# A minibinder at the surface of acyl carrier protein phosphodiesterase

The target, acyl carrier protein phosphodiesterase: MNYLAHLHLGGQRPGQLLGSLYGDFVKGRLQGQFDPEIEAAIQLHRSIDVFTDRHPLVDVALSRFSLTRRRYAGIVLDVFFDHCLARDWTLYADRSLELFTSDVYRVLSNEPQLPERLARIAPHMMANDWLGSYQEFDVLEQVLRGISRRLSKPEELAAAMQELRVLYEPLSEDFRLFYPLLQNFSQNHQTA

The starting binder, 64 residues long: MKEYRLTKEEFEKLLKKSIEDFKDMLREGYPTPGSNALSDNYTSENAEKDFLIIFEYNLKLMKQ

This is the structural model for those sequences.
């Protein structure tokens, strides 16, 4: 899963939103260097990724990609699933996407000590509404270019986008079957 | 109209940080809907907007 899904699954309190983003930027053992609520959310982020990476429905989705692109299929799928979530947002959330993303950006803008890499991208994420822009399929090209150096090569990126166009409907169905199971997993681990 | 008071040292730190962040963005390309630093059609107006986004963010953080 990518930024939007982790934010959606991780809880709505400011520390939960921060920790859900931090999971992509903070490496290694958590040893109390963050607020306990933030560390719990980082741990949940990591658990969500483990659950996703091992799930049979995700294996089915990954198997649809050609063998020559399997090396980066996971990154591509993570971004595509955020598109599915943004596209169908009202099926999975009680607030509009616009209200949700505005709340996330407010929390980000108020945090003075973001992890270094997150701090560098955060102003662009906020100013250009990256999280809401996932609704538009064509925006995924720019998203993939920035999150993977492998996909920064024009030929690789064009091939990935064309494969997503071919696989759009079957991958959308994979998301529809998978995401409720991930929501249930996430909810059960927040209350633990 | 918002006013900010900066010492000379604060202003120099803000400017240096913002230039470094801007250079990193130009090198990495950052995926944004309204920005495409690696594109052949990246304009001086795009560059101005992107630098101001960085500068205003760093100023806000400095003065929190």
């Amino acid at each position: 899963m990518n930024y939007l899904a982790h934010l959606h699954l991780g809880g709505q309190r400011p520390g939960q939103l921060l920790g859900s983003l931090y999971g992509d930027f903070v490496k290694g053992r958590l040893q109390g260097q963050f607020d306990p609520e933030i560390e719990a959310a980082i741990q949940l982020h990591r658990s969500i990724d483990v659950f996703t990476d091992r799930h049979p429905l995700v294996d089915v989705a990954l198997s649809r990609f050609s063998l020559t692109r399997r090396r980066y299929a996971g990154i591509v799928l993570d971004v595509f699933f955020d598109h599915c979530l943004a596209r169908d947002w009202t099926l999975y959330a009680d607030r509009s996407l616009e209200l949700f993303t505005s709340d996330v950006y407010r929390v980000l803008s108020n945090e003075p000590q973001l992890p270094e890499r997150l701090a560098r991208i955060a102003p662009h994420m906020m100013a250009n509404d990256w999280l809401g822009s996932y609704q538009e399929f064509d925006v995924l090209e720019q998203v993939l270019r920035g999150i993977s150096r492998r996909l920064s090569k024009p030929e690789e990126l064009a091939a990935a986008m064309q494969e997503l166009r071919v696989l759009y409907e079957p991958l959308s169905e994979d998301f529809r079957l998978f995401y409720p199971l991930l929501q249930n997993f996430s909810q059960n681990h927040q209350t633990a | 109209m918002k006013e900010y008071r900066l010492t000379k040292e604060e202003f120099e730190k803000l400017l240096k940080k913002s230039i470094e962040d801007f250079k990193d963005m130009l090198r990495e390309g950052y995926p944004t809907p309204g920005s495409n630093a690696l594109s052949d059609n990246y304009t001086s107006e795009n560059a101005e907007k992107d630098f101001l986004i960085i500068f205003e963010y760093n100023l806000k953080l400095m003065k929190q």

The site centred on a helical stretch of the target bearing Arg120, Pro123 and His124. On the binder's first helix, Asp21 formed a salt bridge with target Arg120, Asp24 paired with Arg117 and Arg120, and Met25 lay against His124. The binder's central loop placed Tyr30 against Ile121 and His124, and Pro31, Thr32 and Pro33 around Trp130. From its second helix, Ile53, Ile54 and Tyr57 covered the target between Pro123 and Ala127.

All structures and binding outcomes were computed by a structure prediction model, not measured. Each variant carried one change and was compared with the baseline, the best design up to that point.

## The binder's central loop

The predicted consequence of L38T was weaker binding. Binder Leu38 had only grazed target Arg145, and threonine did the same. Farther away, binder Ile53 gained contact with His124, but the Asp21–Arg120 and Asp24–Arg117 salt bridges disappeared, as did the hydrogen bond from the Pro31 backbone to Trp130. The shorter, more polar side chain may have altered how the loop sat.

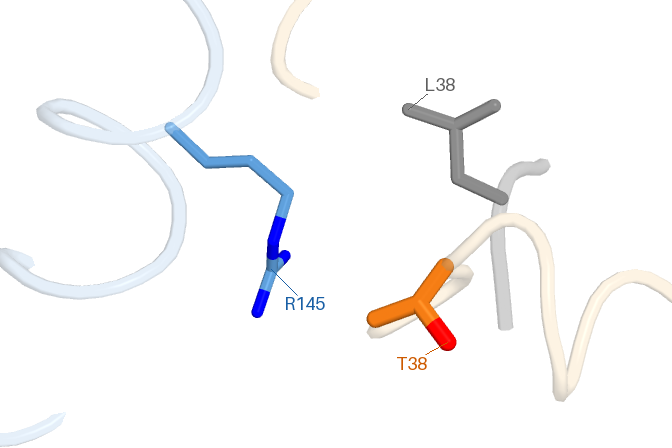
L38T beside target Arg145, with the old side chain gray, the new one orange and target residues blue. These views use one predicted model apiece and draw its polar contacts as dashes; the text counts only contacts that most of the models share.

Given N36G, the variant was expected to fall short of the baseline. Neither asparagine nor glycine at this loop position kept a steady contact with the target. The same salt bridges were lost, and binder Thr32 left target Asn128. Glycine allows the backbone more freedom and may have loosened the loop.

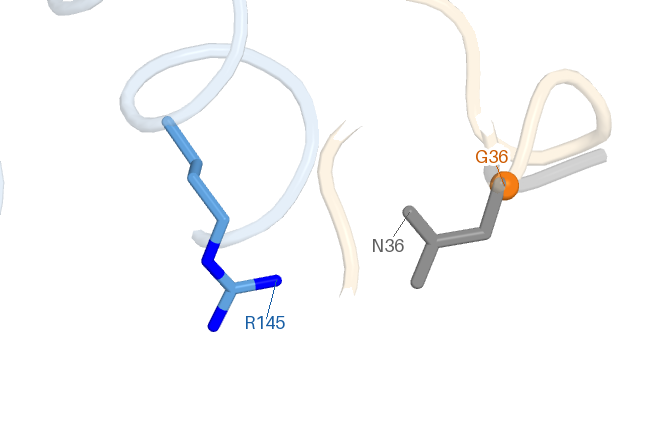
N36G, shown with target Arg145.

## Acidic residues on the helices

Modelled affinity fell sharply following D50S. Asp50, on the binder's second helix, had made only glancing contact with target His124, yet with serine the binder could no longer be placed with confidence. So slight a contact does not explain the loss, although the carboxylate may have supported the binder's own fold.

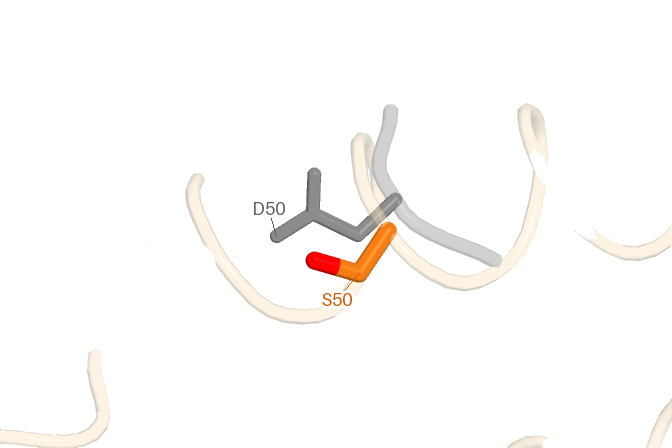
D50S, with no target residue near enough to be drawn.

E28L brought a large predicted weakening and left no reliable bound arrangement. Glu28, on the binder's first helix, had merely brushed target Arg117. With Arg149 and Arg150 also nearby, a negative charge plausibly suited this region better than a hydrocarbon side chain, even without a steady salt bridge.

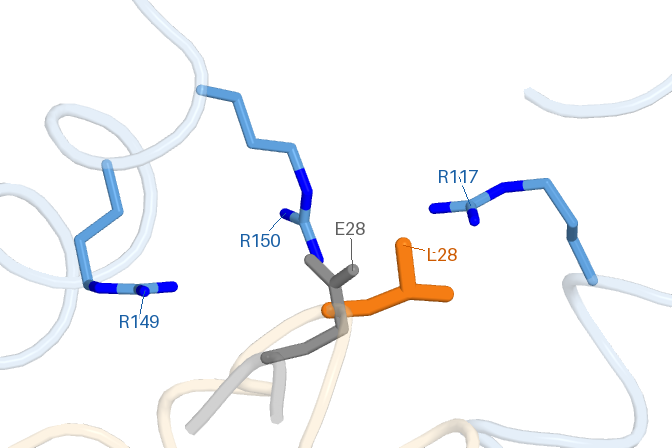
E28L among target Arg117, Arg149 and Arg150.

## Around Trp130 and His124

With P31Y, the variant was expected to bind less well than the baseline. Pro31, in the binder's loop, had rested on target Trp130 and Val143 and hydrogen-bonded to Trp130 through its backbone. Tyrosine lay instead against Arg145, Gly146 and Arg149, and binder Glu28 found a salt bridge with Arg150. These gains apparently did not repay the loss of the proline's contacts and of the Asp21–Arg120 and Asp24–Arg117 pairs.

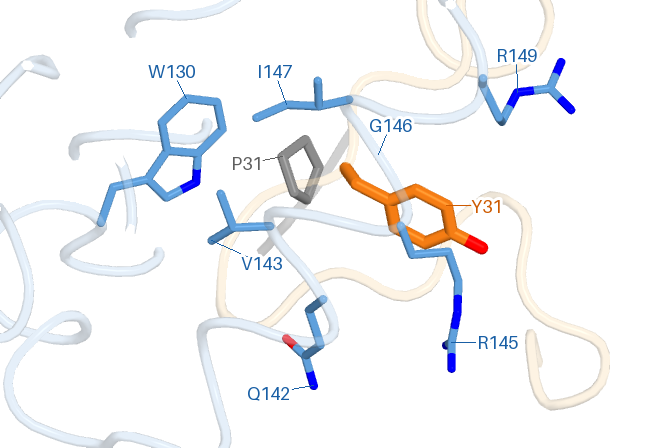
P31Y with target Trp130, Val143, Arg145, Gly146 and Arg149 among the surrounding residues.

Predicted affinity dropped steeply after P33S. Binder Pro33 had nestled against target Asn128, Trp130 and Ser133, whereas serine scarcely reached Asn128. The first helix also lost those same ion pairs and its Met25 contact with His124. Proline probably supplied both a nonpolar surface and a rigid backbone, neither of which serine offers.

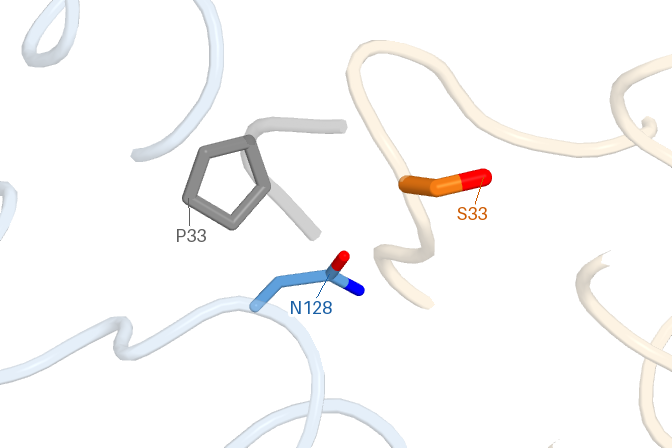
P33S near target Asn128, with the old binder laid onto the new pose.

The computed effect of I54Y was to weaken binding. Ile54, on the binder's second helix, had packed against target His124. Tyrosine did more locally, touching Arg120, Pro123 and His124 and forming hydrogen bonds with His124 and the Arg120 backbone. However, binder Met25 left His124, and the Asp21–Arg120 and Asp24–Arg117 bridges broke. The larger ring seems to have won its contacts at the expense of the first helix.

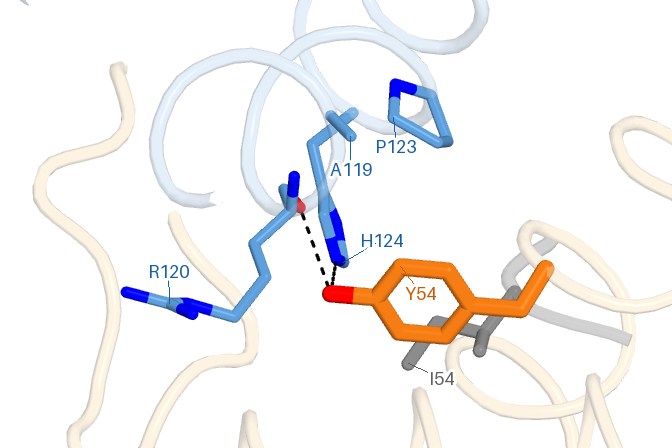
I54Y against target Ala119, Arg120, Pro123 and His124.

Given P31A, the variant was predicted to trail the baseline. Alanine touched target His124 in place of Trp130 and Val143. Binder Thr32 and Pro33 both left Asn128, and Asp24 lost Arg117. Since a smaller and a larger replacement each rearranged the loop's contacts, proline's value here probably lay in the shape it imposed.

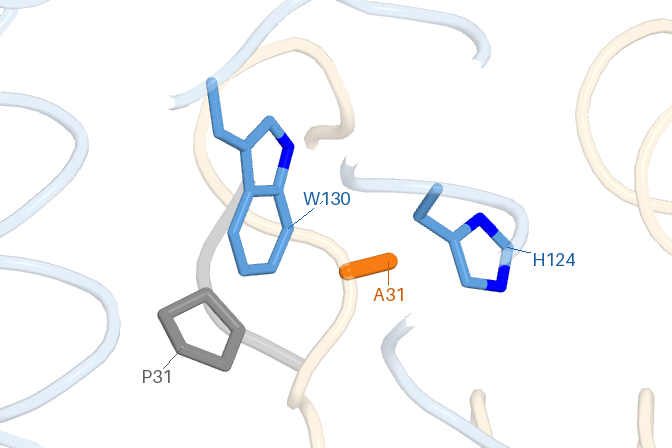
P31A with target His124 and Trp130, the old binder laid onto the new pose.

Modelled affinity decreased greatly following Y30W. Tyr30, in the binder's loop, had fitted against target Ile121 and His124, but tryptophan yielded no trustworthy complex. The space may have been too tight for an indole, or the tyrosine hydroxyl may have mattered.

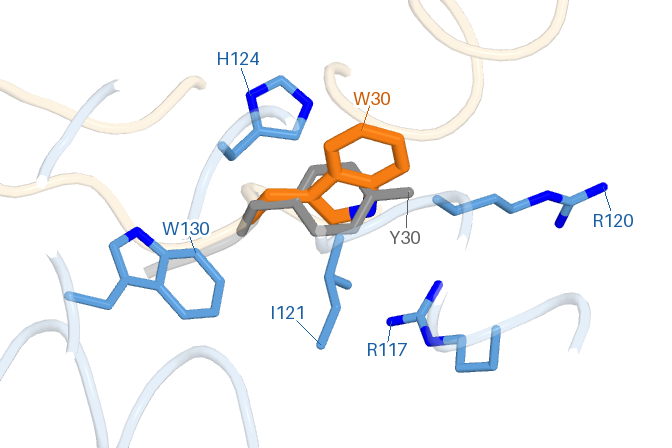
Y30W near target Arg117, Arg120, Ile121, His124 and Trp130, with the variant laid onto the earlier design's pose.

## The binder's C-terminal stretch

The predicted consequence of Y57S was much weaker binding. Tyr57, on the binder's second helix, had covered target Pro123 and Met126, and with serine the binder's position became uncertain. A small polar side chain presumably left this nonpolar patch uncovered.

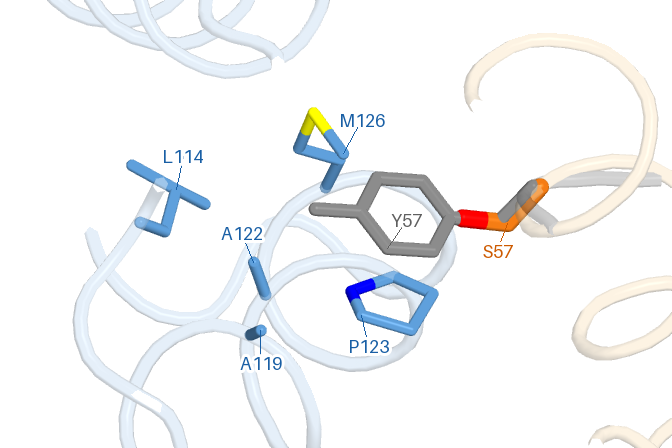
Y57S facing target Leu114, Ala119, Ala122, Pro123 and Met126, with the variant laid onto the earlier design's pose.

With Q64E, binding was expected to fall below that of the baseline, still the starting design. The binder's terminal residue only skimmed target Pro112 in either form. Binder Lys60 gained a hydrogen bond to Ser109, while Asp24 lost its bridge to Arg117. Added negative charge near target Glu111 may have been unfavorable, though the contacts did not establish this.

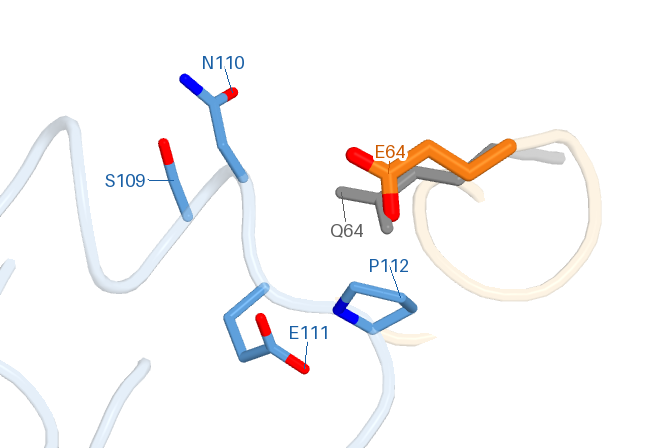
Q64E beside target Ser109, Asn110, Glu111 and Pro112.

Predicted affinity increased following Y57W. Tryptophan kept the tyrosine's contacts with target Pro123 and Met126, extended to Ser109 and Leu114, and formed a hydrogen bond with the Ala119 backbone. The broad indole appeared to fill the patch more fully while offering an NH donor. In the binder's loop, Pro31 gave up Trp130, and Thr32 exchanged its packing against Asn128 for hydrogen bonds to Asn128 and Trp130. This variant became the baseline.

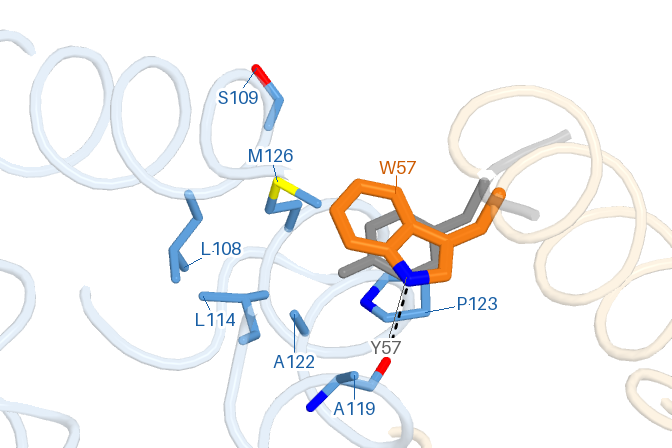
Y57W among target Leu108, Ser109, Leu114, Ala119, Ala122, Pro123 and Met126.

W57F was computed to weaken binding greatly relative to the new baseline, and no dependable pose emerged. Phenylalanine has neither the indole's reach toward target Ser109 and Leu114 nor a donor for Ala119. Because tyrosine had supported a bound pose, an aromatic ring alone seemed insufficient, and extra length or a polar group probably mattered. Trp57 was retained.

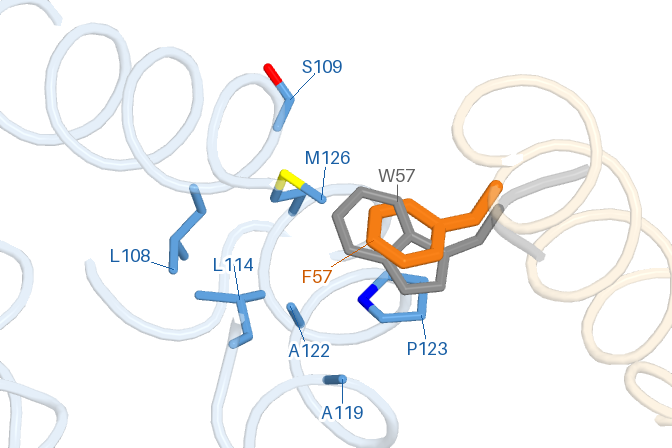
W57F among target Leu108, Ser109, Leu114, Ala119, Ala122, Pro123 and Met126.

Given L61K, the variant was expected to surpass the baseline. Leu61, on the binder's second helix, had only lightly touched target Glu111 and Pro112. Lysine formed hydrogen bonds to the backbone of Leu108, Ser109 and Glu111, while binder Lys60 released the Ser109 backbone. A target helix ends here, and the free carbonyls at a helix's C-terminus suit an ammonium group, which likely explains the gain. Lys61 was carried forward with Trp57.

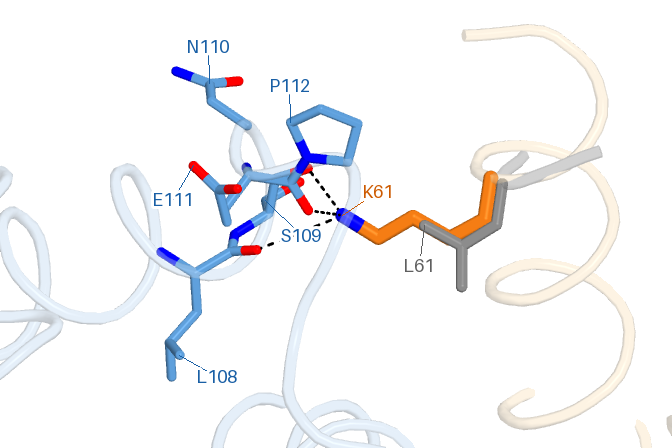
L61K beside target Leu108, Ser109, Asn110, Glu111 and Pro112.

## The loop near Arg145

Modelled affinity declined steeply following L38F. In this baseline, binder Leu38 had no steady target contact, and phenylalanine just grazed Arg145. Binder Ile53 gained His124 and Lys17 moved away from the like charge of Arg120, but the Asp21–Arg120 bridge was lost. As threonine had also fared worse, leucine may have helped to organize the binder itself, although the contacts left the size of this loss unexplained.

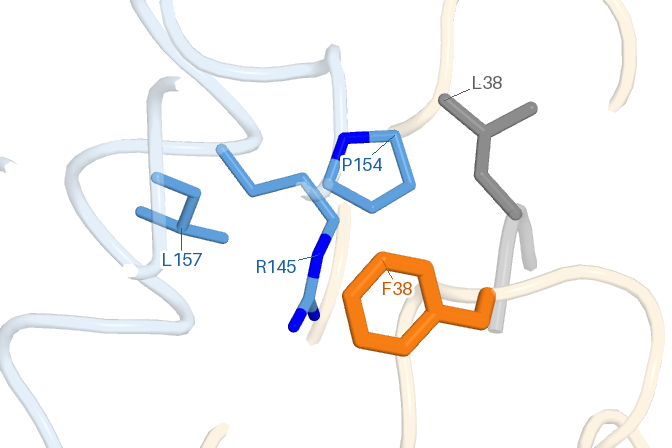
L38F near target Arg145, Pro154 and Leu157.

## What the target wants

The best design combined Y57W and L61K: MKEYRLTKEEFEKLLKKSIEDFKDMLREGYPTPGSNALSDNYTSENAEKDFLIIFEWNLKKMKQ

Its interface was modelled with confidence, and its predicted binding was far stronger than that of the starting design.

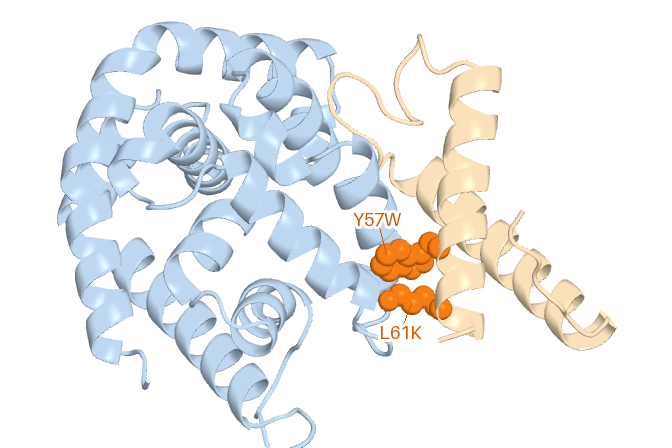
The final complex, with the target pale blue, the binder pale orange and the side chains that differ from the start as orange spheres.

The predictions favored tryptophan at binder position 57, spread across target Ser109, Leu114, Ala122, Pro123 and Met126. Its hydrogen bond to Ala119 was absent from the final model, so that packing was the more consistent feature. At position 61 they favored lysine, directed at the target's backbone from Leu108 to Glu111.

The rest of the modelled interface relied on the binder's acidic Asp21 and Asp24 facing target Arg120, and on Met25, Tyr30 and Ile54 gathered around His124. Binder Ile53 covered Pro123 and Ala127, and Pro33 lay against Asn128, Ser133 and Val139.

The predictions argued against serine or phenylalanine at binder position 57, bulkier side chains at 30 and 54, glutamate at 64, and replacement of either loop proline. They also favored keeping Glu28, Asn36, Leu38 and Asp50, although these hardly touched the target. New local contacts did not ensure a predicted gain, and many weaker variants had lost the Asp21–Arg120 salt bridge, even when the change lay elsewhere in the binder.